# Mutating a minibinder against clathrin heavy chain

The target is clathrin heavy chain from green plants (Viridiplantae), possibly a single domain of it.

Target sequence: MYKDAMDLQRKDKLYKDAMETAAQSGESDLALELLQFFTDEKKPECFAACLFTCYELIKPDVALELAWMNGMMEYVMPFVIQFVREYSNKVDNLVQEKKDRANAETTAEEEAKAQAAQANMYASLLPPALPAAPGQGIPPDQMAAYQAAQQQQQMYGGY

Starting binder: SRAETEALQNKLEKAAIDFWKAYKEAKKKNGDNPKDPEGRELIDNFLKEMRDLIRQIPKAKLEEL

Co-folded model of the target and the binder:
Amino acid sequence: MYKDAMDLQRKDKLYKDAMETAAQSGESDLALELLQFFTDEKKPECFAACLFTCYELIKPDVALELAWMNGMMEYVMPFVIQFVREYSNKVDNLVQEKKDRANAETTAEEEAKAQAAQANMYASLLPPALPAAPGQGIPPDQMAAYQAAQQQQQMYGGY
Amino acid sequence: SRAETEALQNKLEKAAIDFWKAYKEAKKKNGDNPKDPEGRELIDNFLKEMRDLIRQIPKAKLEEL
Repeated sequence: MYKDAMDLQRKDKLYKDAMETAAQSGESDLALELLQFFTDEKKPECFAACLFTCYELIKPDVALELAWMNGMMEYVMPFVIQFVREYSNKVDNLVQEKKDRANAETTAEEEAKAQAAQANMYASLLPPALPAAPGQGIPPDQMAAYQAAQQQQQMYGGY
Repeated sequence: SRAETEALQNKLEKAAIDFWKAYKEAKKKNGDNPKDPEGRELIDNFLKEMRDLIRQIPKAKLEEL
């Protein structure tokens, strides 16, 4: 779908539309194909525009080598410099997301420990024939399900 | 540590700026030859340094937690 649209736009010389289509696709291969086309056609201004339109899809090392082989270093270096300057901020966002996830787990673990301690206190006070109000602690099956859900975080790429 | 993270980020930015400056000097000296060995060495060295620093910054930031 996206490739056919991009190819049609490229053949009709609708280069801005082709760049936007590649960016919307989220596919690095389409962005690189369009970059290669602009270097082959000696269109350095389109090359630069494509770098920034598809900014999140293009790796700076690939872009640099492509520009070097095709004499477009003046057009790639602003993109490379912007990438290295923004990289630390992007990593900060990823680290903060991991920290927030770890803090949530710690808070839930602390709550579970407090409720388990409360349940143990009630168990030591109960007469043998009558259980405490059954809804006052976390049932063991809910604790197991809770811990299983945390283990299922493997679906997010093994942090 | 935070100081380690800032040092790594500064190295990354400086590496990119120093590479570009050195590349322009080599281009003046050797012309627009895409297979120029000096230009290739500059690019290879910068790519190695960029990749190494990019791998170290997330590790240093995670150690701040």

All structures and binding effects below are predicted by computation, and none is measured in a lab.

## I54M

The I54M mutant scores above the starting design and becomes the baseline. On the binder's second helix, I54 rests against target F83 and Y87, with a backbone hydrogen bond to Y87. Methionine keeps all of this, so the contacts alone don't explain the gain. Its flexible, unbranched side chain may simply fit the aromatic rings more comfortably.

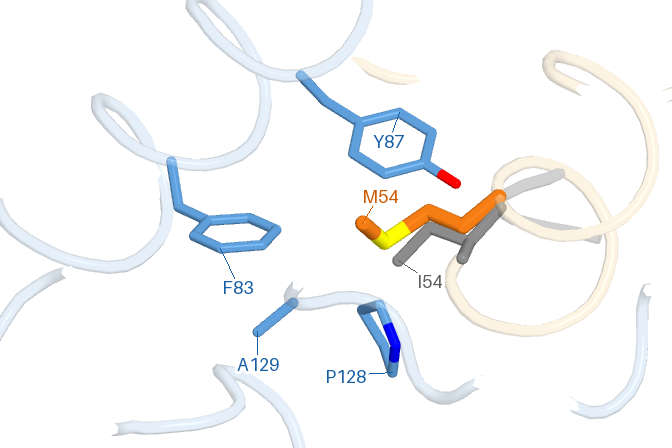
I54M beside target F83 and Y87, with the old binder overlaid on the new pose, the old side chain gray, the new one orange and target residues blue. Dashes in these pictures mark polar contacts in a single prediction; the text counts only contacts that most of the models share.

## W20N+L62V

Together, W20N and L62V score far below the baseline, and both are dropped. W20, on the binder's first helix, lies across target M73, E74 and M77, while binder L62, on the second, has no consistent contact in this baseline. The mutant cannot be placed reliably on the target. Trading a broad indole for a small polar amide is the likelier cause, though the pair doesn't isolate it.

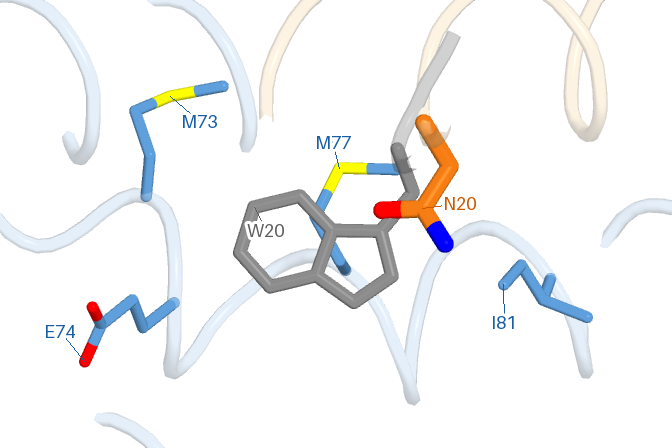
W20N with target M73, E74, M77 and I81.

## I43L

I43L is superior by the score and joins I54M in the baseline. Isoleucine at this second-helix position touches only target W68, whereas leucine reaches L64 as well. The two side chains are the same size, so the benefit probably comes from shape: branching farther from the backbone seems to let leucine span both hydrophobic residues.

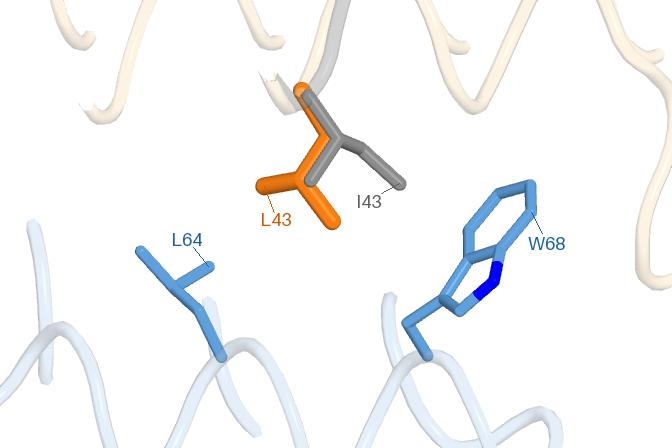
I43L near target L64 and W68, with the old binder overlaid on the new pose.

## Y23F

With Y23F the score is about unchanged, so tyrosine stays. Either ring on the binder's first helix sits against target W68 and M73, which suggests that the hydroxyl adds little. A salt bridge appears between binder E13 and target R85, without any net benefit.

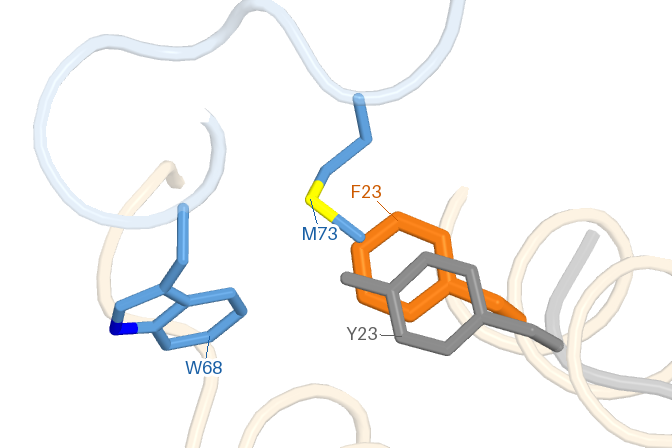
Y23F next to target W68 and M73.

## L47I

L47I scores level with the baseline and is not kept. Leucine on the binder's second helix meets target D61 and L64, while isoleucine retains only L64. Elsewhere, binder L65 picks up contact with target K99. These changes may offset each other, or both may be minor.

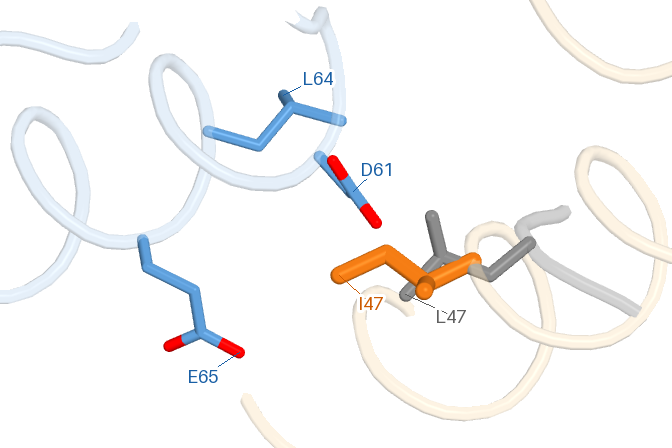
L47I with target D61, L64 and E65.

## K59Q

The K59Q mutation makes no real difference to the score, and lysine remains. Neither side chain at this second-helix position consistently touches the target, so removing the charge presumably leaves the interface alone.

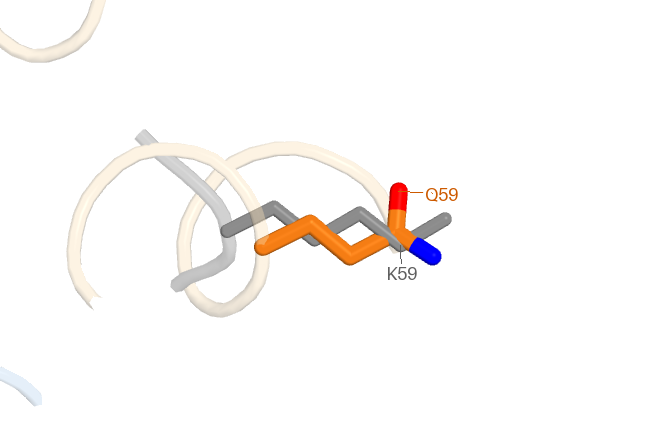
K59Q, with no target residue near enough to draw.

## W20L

W20L is far inferior by the score and is discarded. Binder W20 covers target M73, E74 and M77, and with leucine there the prediction finds no dependable binding arrangement. This single mutation shows that hydrophobicity alone is not enough. Both leucine and the earlier asparagine lack tryptophan's large, flat surface, which is probably what the two target methionines call for.

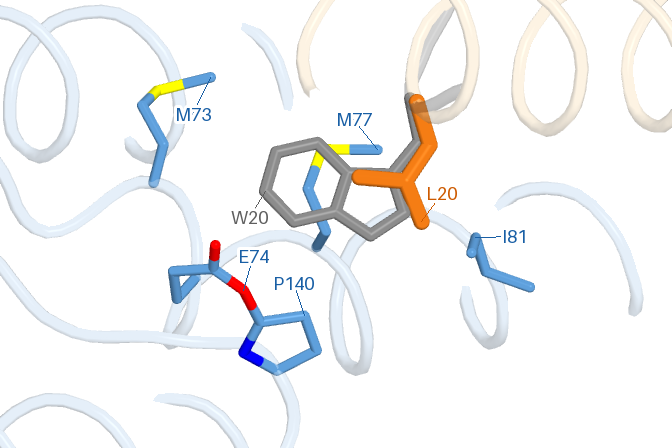
W20L overlaid on the earlier design's pose, near target M73, E74, M77 and I81.

## F46Y+L65Q

The double mutant F46Y+L65Q scores above the baseline, and both mutations are carried forward. On the binder's second helix, tyrosine keeps phenylalanine's contacts with target L64 and V80. At the binder's C-terminus, L65 only grazes target K99, and glutamine has no regular partner. Binder loop residue K35 also gains a hydrogen bond to the backbone of target M69.

That bond, a subtly different ring fit or a more polar exposed tail could each help. Neither mutation can be credited alone.

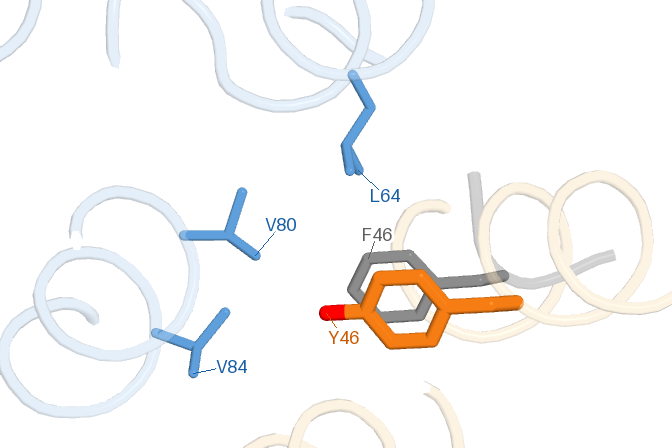
F46Y with target L64, V80 and V84.

## L12H+Y46E

L12H+Y46E falls far below the baseline in score and is rejected. Binder L12, on the first helix, normally nestles against target V84 and Y87, and binder Y46 against target L64 and V80. The mutant yields no trustworthy model of the complex. Both mutations put polar groups on hydrophobic surfaces, where shedding water is costly, especially for a charged glutamate. Either or both could be responsible.

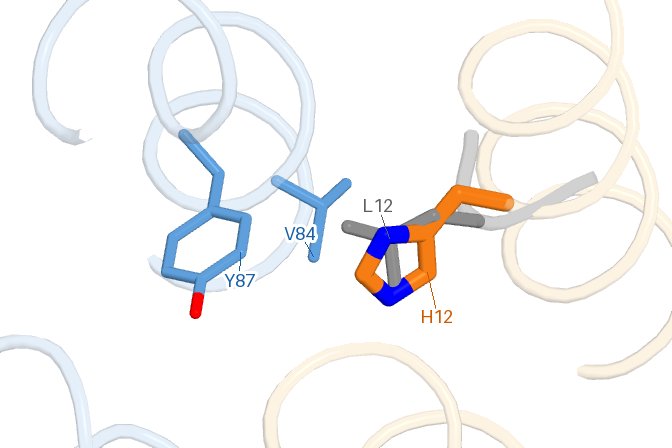
L12H overlaid on the earlier design's pose, beside target V84 and Y87.

## K59Q again

Repeated on the baseline that now includes F46Y+L65Q, K59Q again scores about the same and is left out. Binder position 59 still has no lasting target contact with either residue, consistent with a site outside the interface.

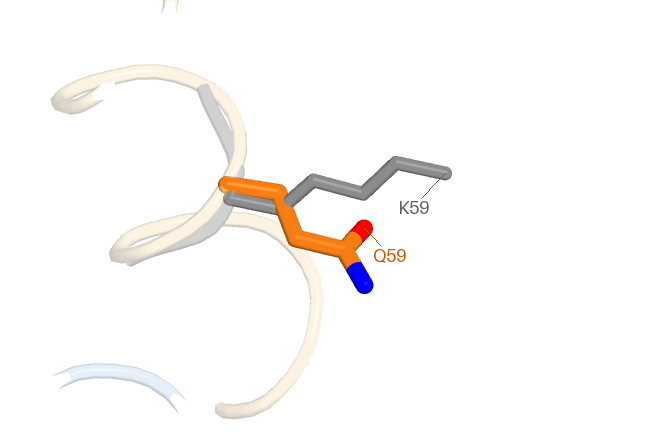
K59Q with the old binder overlaid on the new pose and no target residue within drawing range.

## I57E

By the score, I57E is far inferior, so isoleucine stays. On the binder's second helix, I57 leans on target Y87. Glutamate touches both Y87 and V91, but that likely means a charge pressed against a largely nonpolar surface, so touching more residues need not help.

The effects also spread. Binder Q9 loses its hydrogen bonds to the backbone of target V84 and S88, binder K35 loses its bond to target M69, and binder D44 comes close to the like-charged target E65. A new salt bridge from binder E13 to target R85 evidently doesn't compensate.

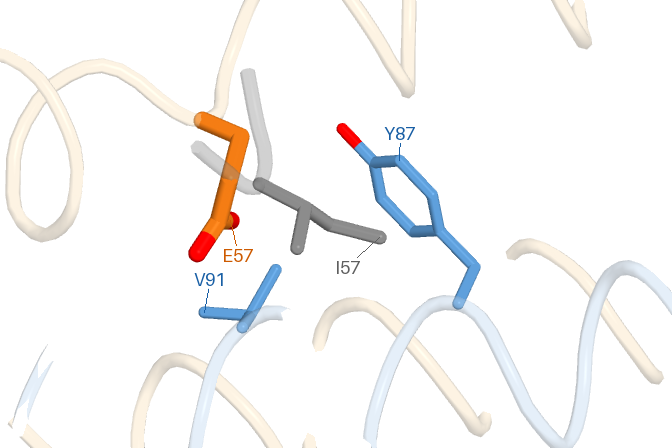
I57E near target Y87 and V91, with the old binder overlaid on the new pose.

## R40K+M50Y

R40K+M50Y, both on the binder's second helix, scores below the baseline and is not adopted. Lysine keeps arginine's contact with target W68 but loses its salt bridge to target E65. Tyrosine keeps methionine's contacts with target P60 and D61 and adds V84.

Around them, binder L47 now touches target E65 and binder R51 forms a salt bridge with it, while binder K35 lets go of target M69 and binder Y46 of target V80. The bulkier ring may displace its neighbors, or the shorter lysine may anchor less well, but the two effects can't be separated here.

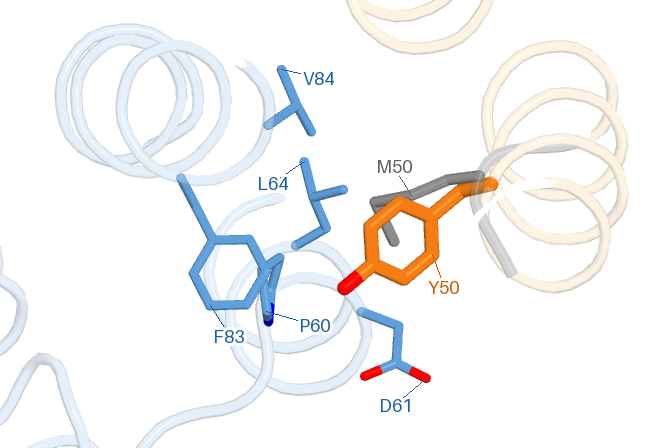
M50Y among target P60, D61, L64, F83 and V84.

## K48T

K48T roughly ties the baseline, which stays as it is. Neither lysine nor threonine at this spot on the binder's second helix engages the target consistently, which fits the neutral result.

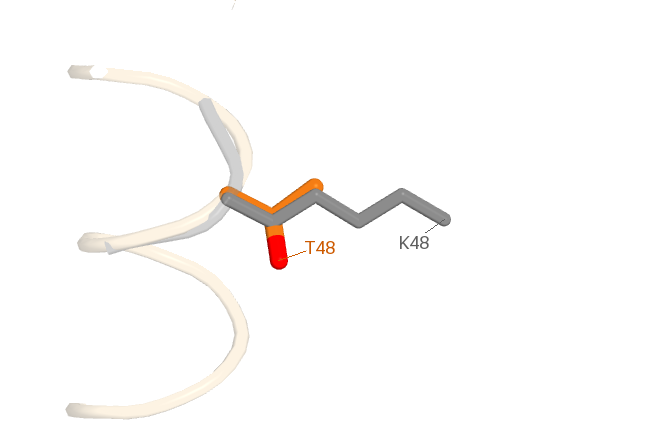
K48T, with no target residue close enough to show.

## L43E+L62A

Combining L43E with L62A gives a mutant that scores far below the baseline, and neither mutation is kept. In the baseline, binder L43 spans target L64 and W68, and binder L62 now touches target V95. The mutant's position on the target is too uncertain to read contacts from. Plausibly, glutamate brings charge into one hydrophobic patch while alanine withdraws from another, though their shares of the loss are unknown.

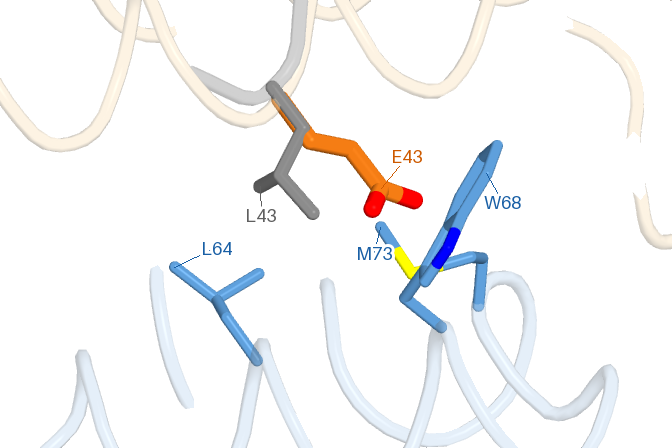
L43E overlaid on the earlier design's pose, near target L64, W68 and M73.

## L12M+Y46F

L12M+Y46F is inferior by the score, so the binder retains L12 and Y46. Locally little changes: methionine still meets target V84 and Y87, and phenylalanine still meets target L64 and V80. Farther away, binder K35 loses its hydrogen bond and packing with target M69, while binder E13 gains the salt bridge to target R85.

The K35 bond arrives with Y46 and leaves with it here, hinting at a link. However, a second mutation is present both times, and L12M could account for this drop.

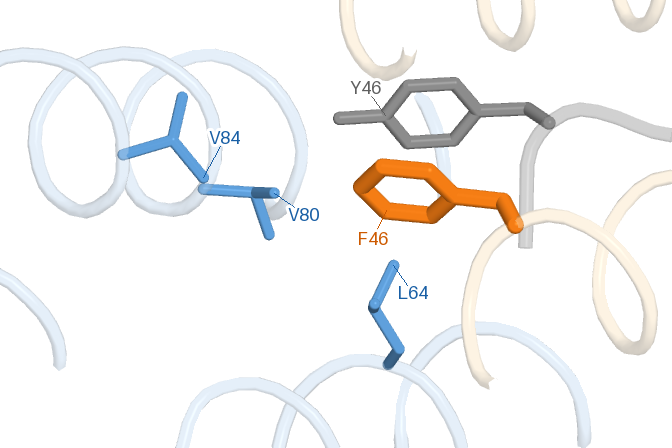
Y46F with target L64, V80 and V84.

## L12R

L12R scores far below the baseline and is set aside. Where binder L12 fits against target V84 and Y87, arginine leaves no credible docked arrangement. A long, charged side chain probably cannot be accommodated on this patch. A preference for compact, nonpolar leucine would also fit the histidine and methionine mutants, although each of those carries another mutation.

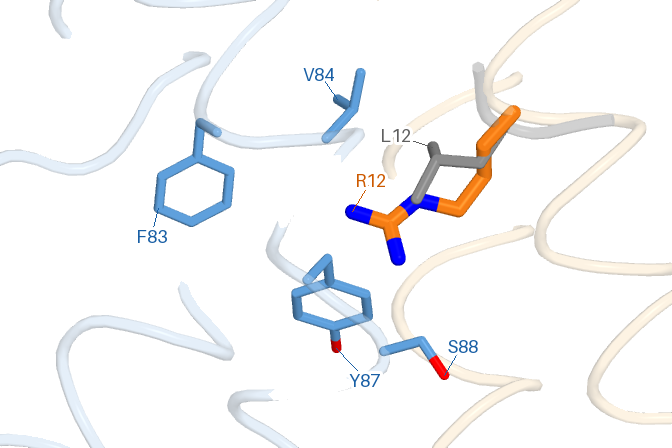
L12R overlaid on the earlier design's pose, beside target F83, V84, Y87 and S88.

## The final design and what this target wants

The best design is I43L+F46Y+I54M+L65Q. It scores far above the starting binder, and its interface is predicted with confidence.

Final binder: SRAETEALQNKLEKAAIDFWKAYKEAKKKNGDNPKDPEGRELLDNYLKEMRDLMRQIPKAKLEEQ

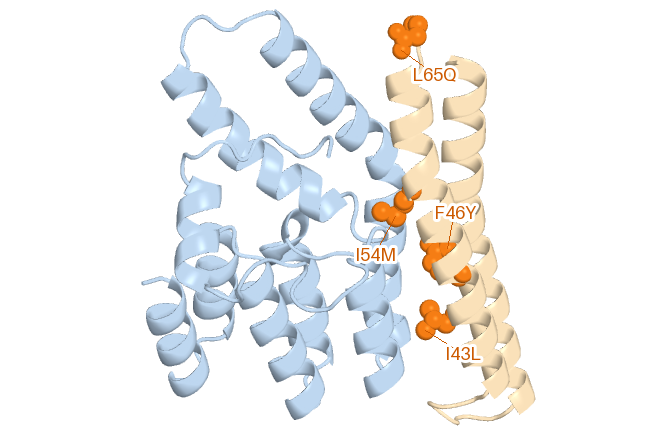
The whole final complex, with the target pale blue, the binder pale orange and the side chains of I43L, F46Y, I54M and L65Q as orange spheres.

The predictions favor a hydrophobic face built from both binder helices. On the first, they favor tryptophan at 20 over target M73 and M77, leucine at 12 against target V84 and Y87, and either tyrosine or phenylalanine at 23. On the second, they favor leucine at 43 across target L64 and W68, methionine at 54 beside target F83 and Y87, and nonpolar isoleucine at 57. Tyrosine at 46, against target L64 and V80, is favored in combination with glutamine at 65.

Polar contacts border this face in the model. Binder R40, R51 and K61 form salt bridges with target E65, D61 and D92, respectively, and binder Q9 and K35 hydrogen bond to the target's backbone. Binder positions 47, 48 and 59 tolerate the substitutions tried but gain nothing from them.

For predicted binding, the main things to avoid are shrinking binder W20 and putting charge on the hydrophobic face. Single mutants show the cost of charge at binder positions 12 and 57, and double mutants suggest it at 43 and 46.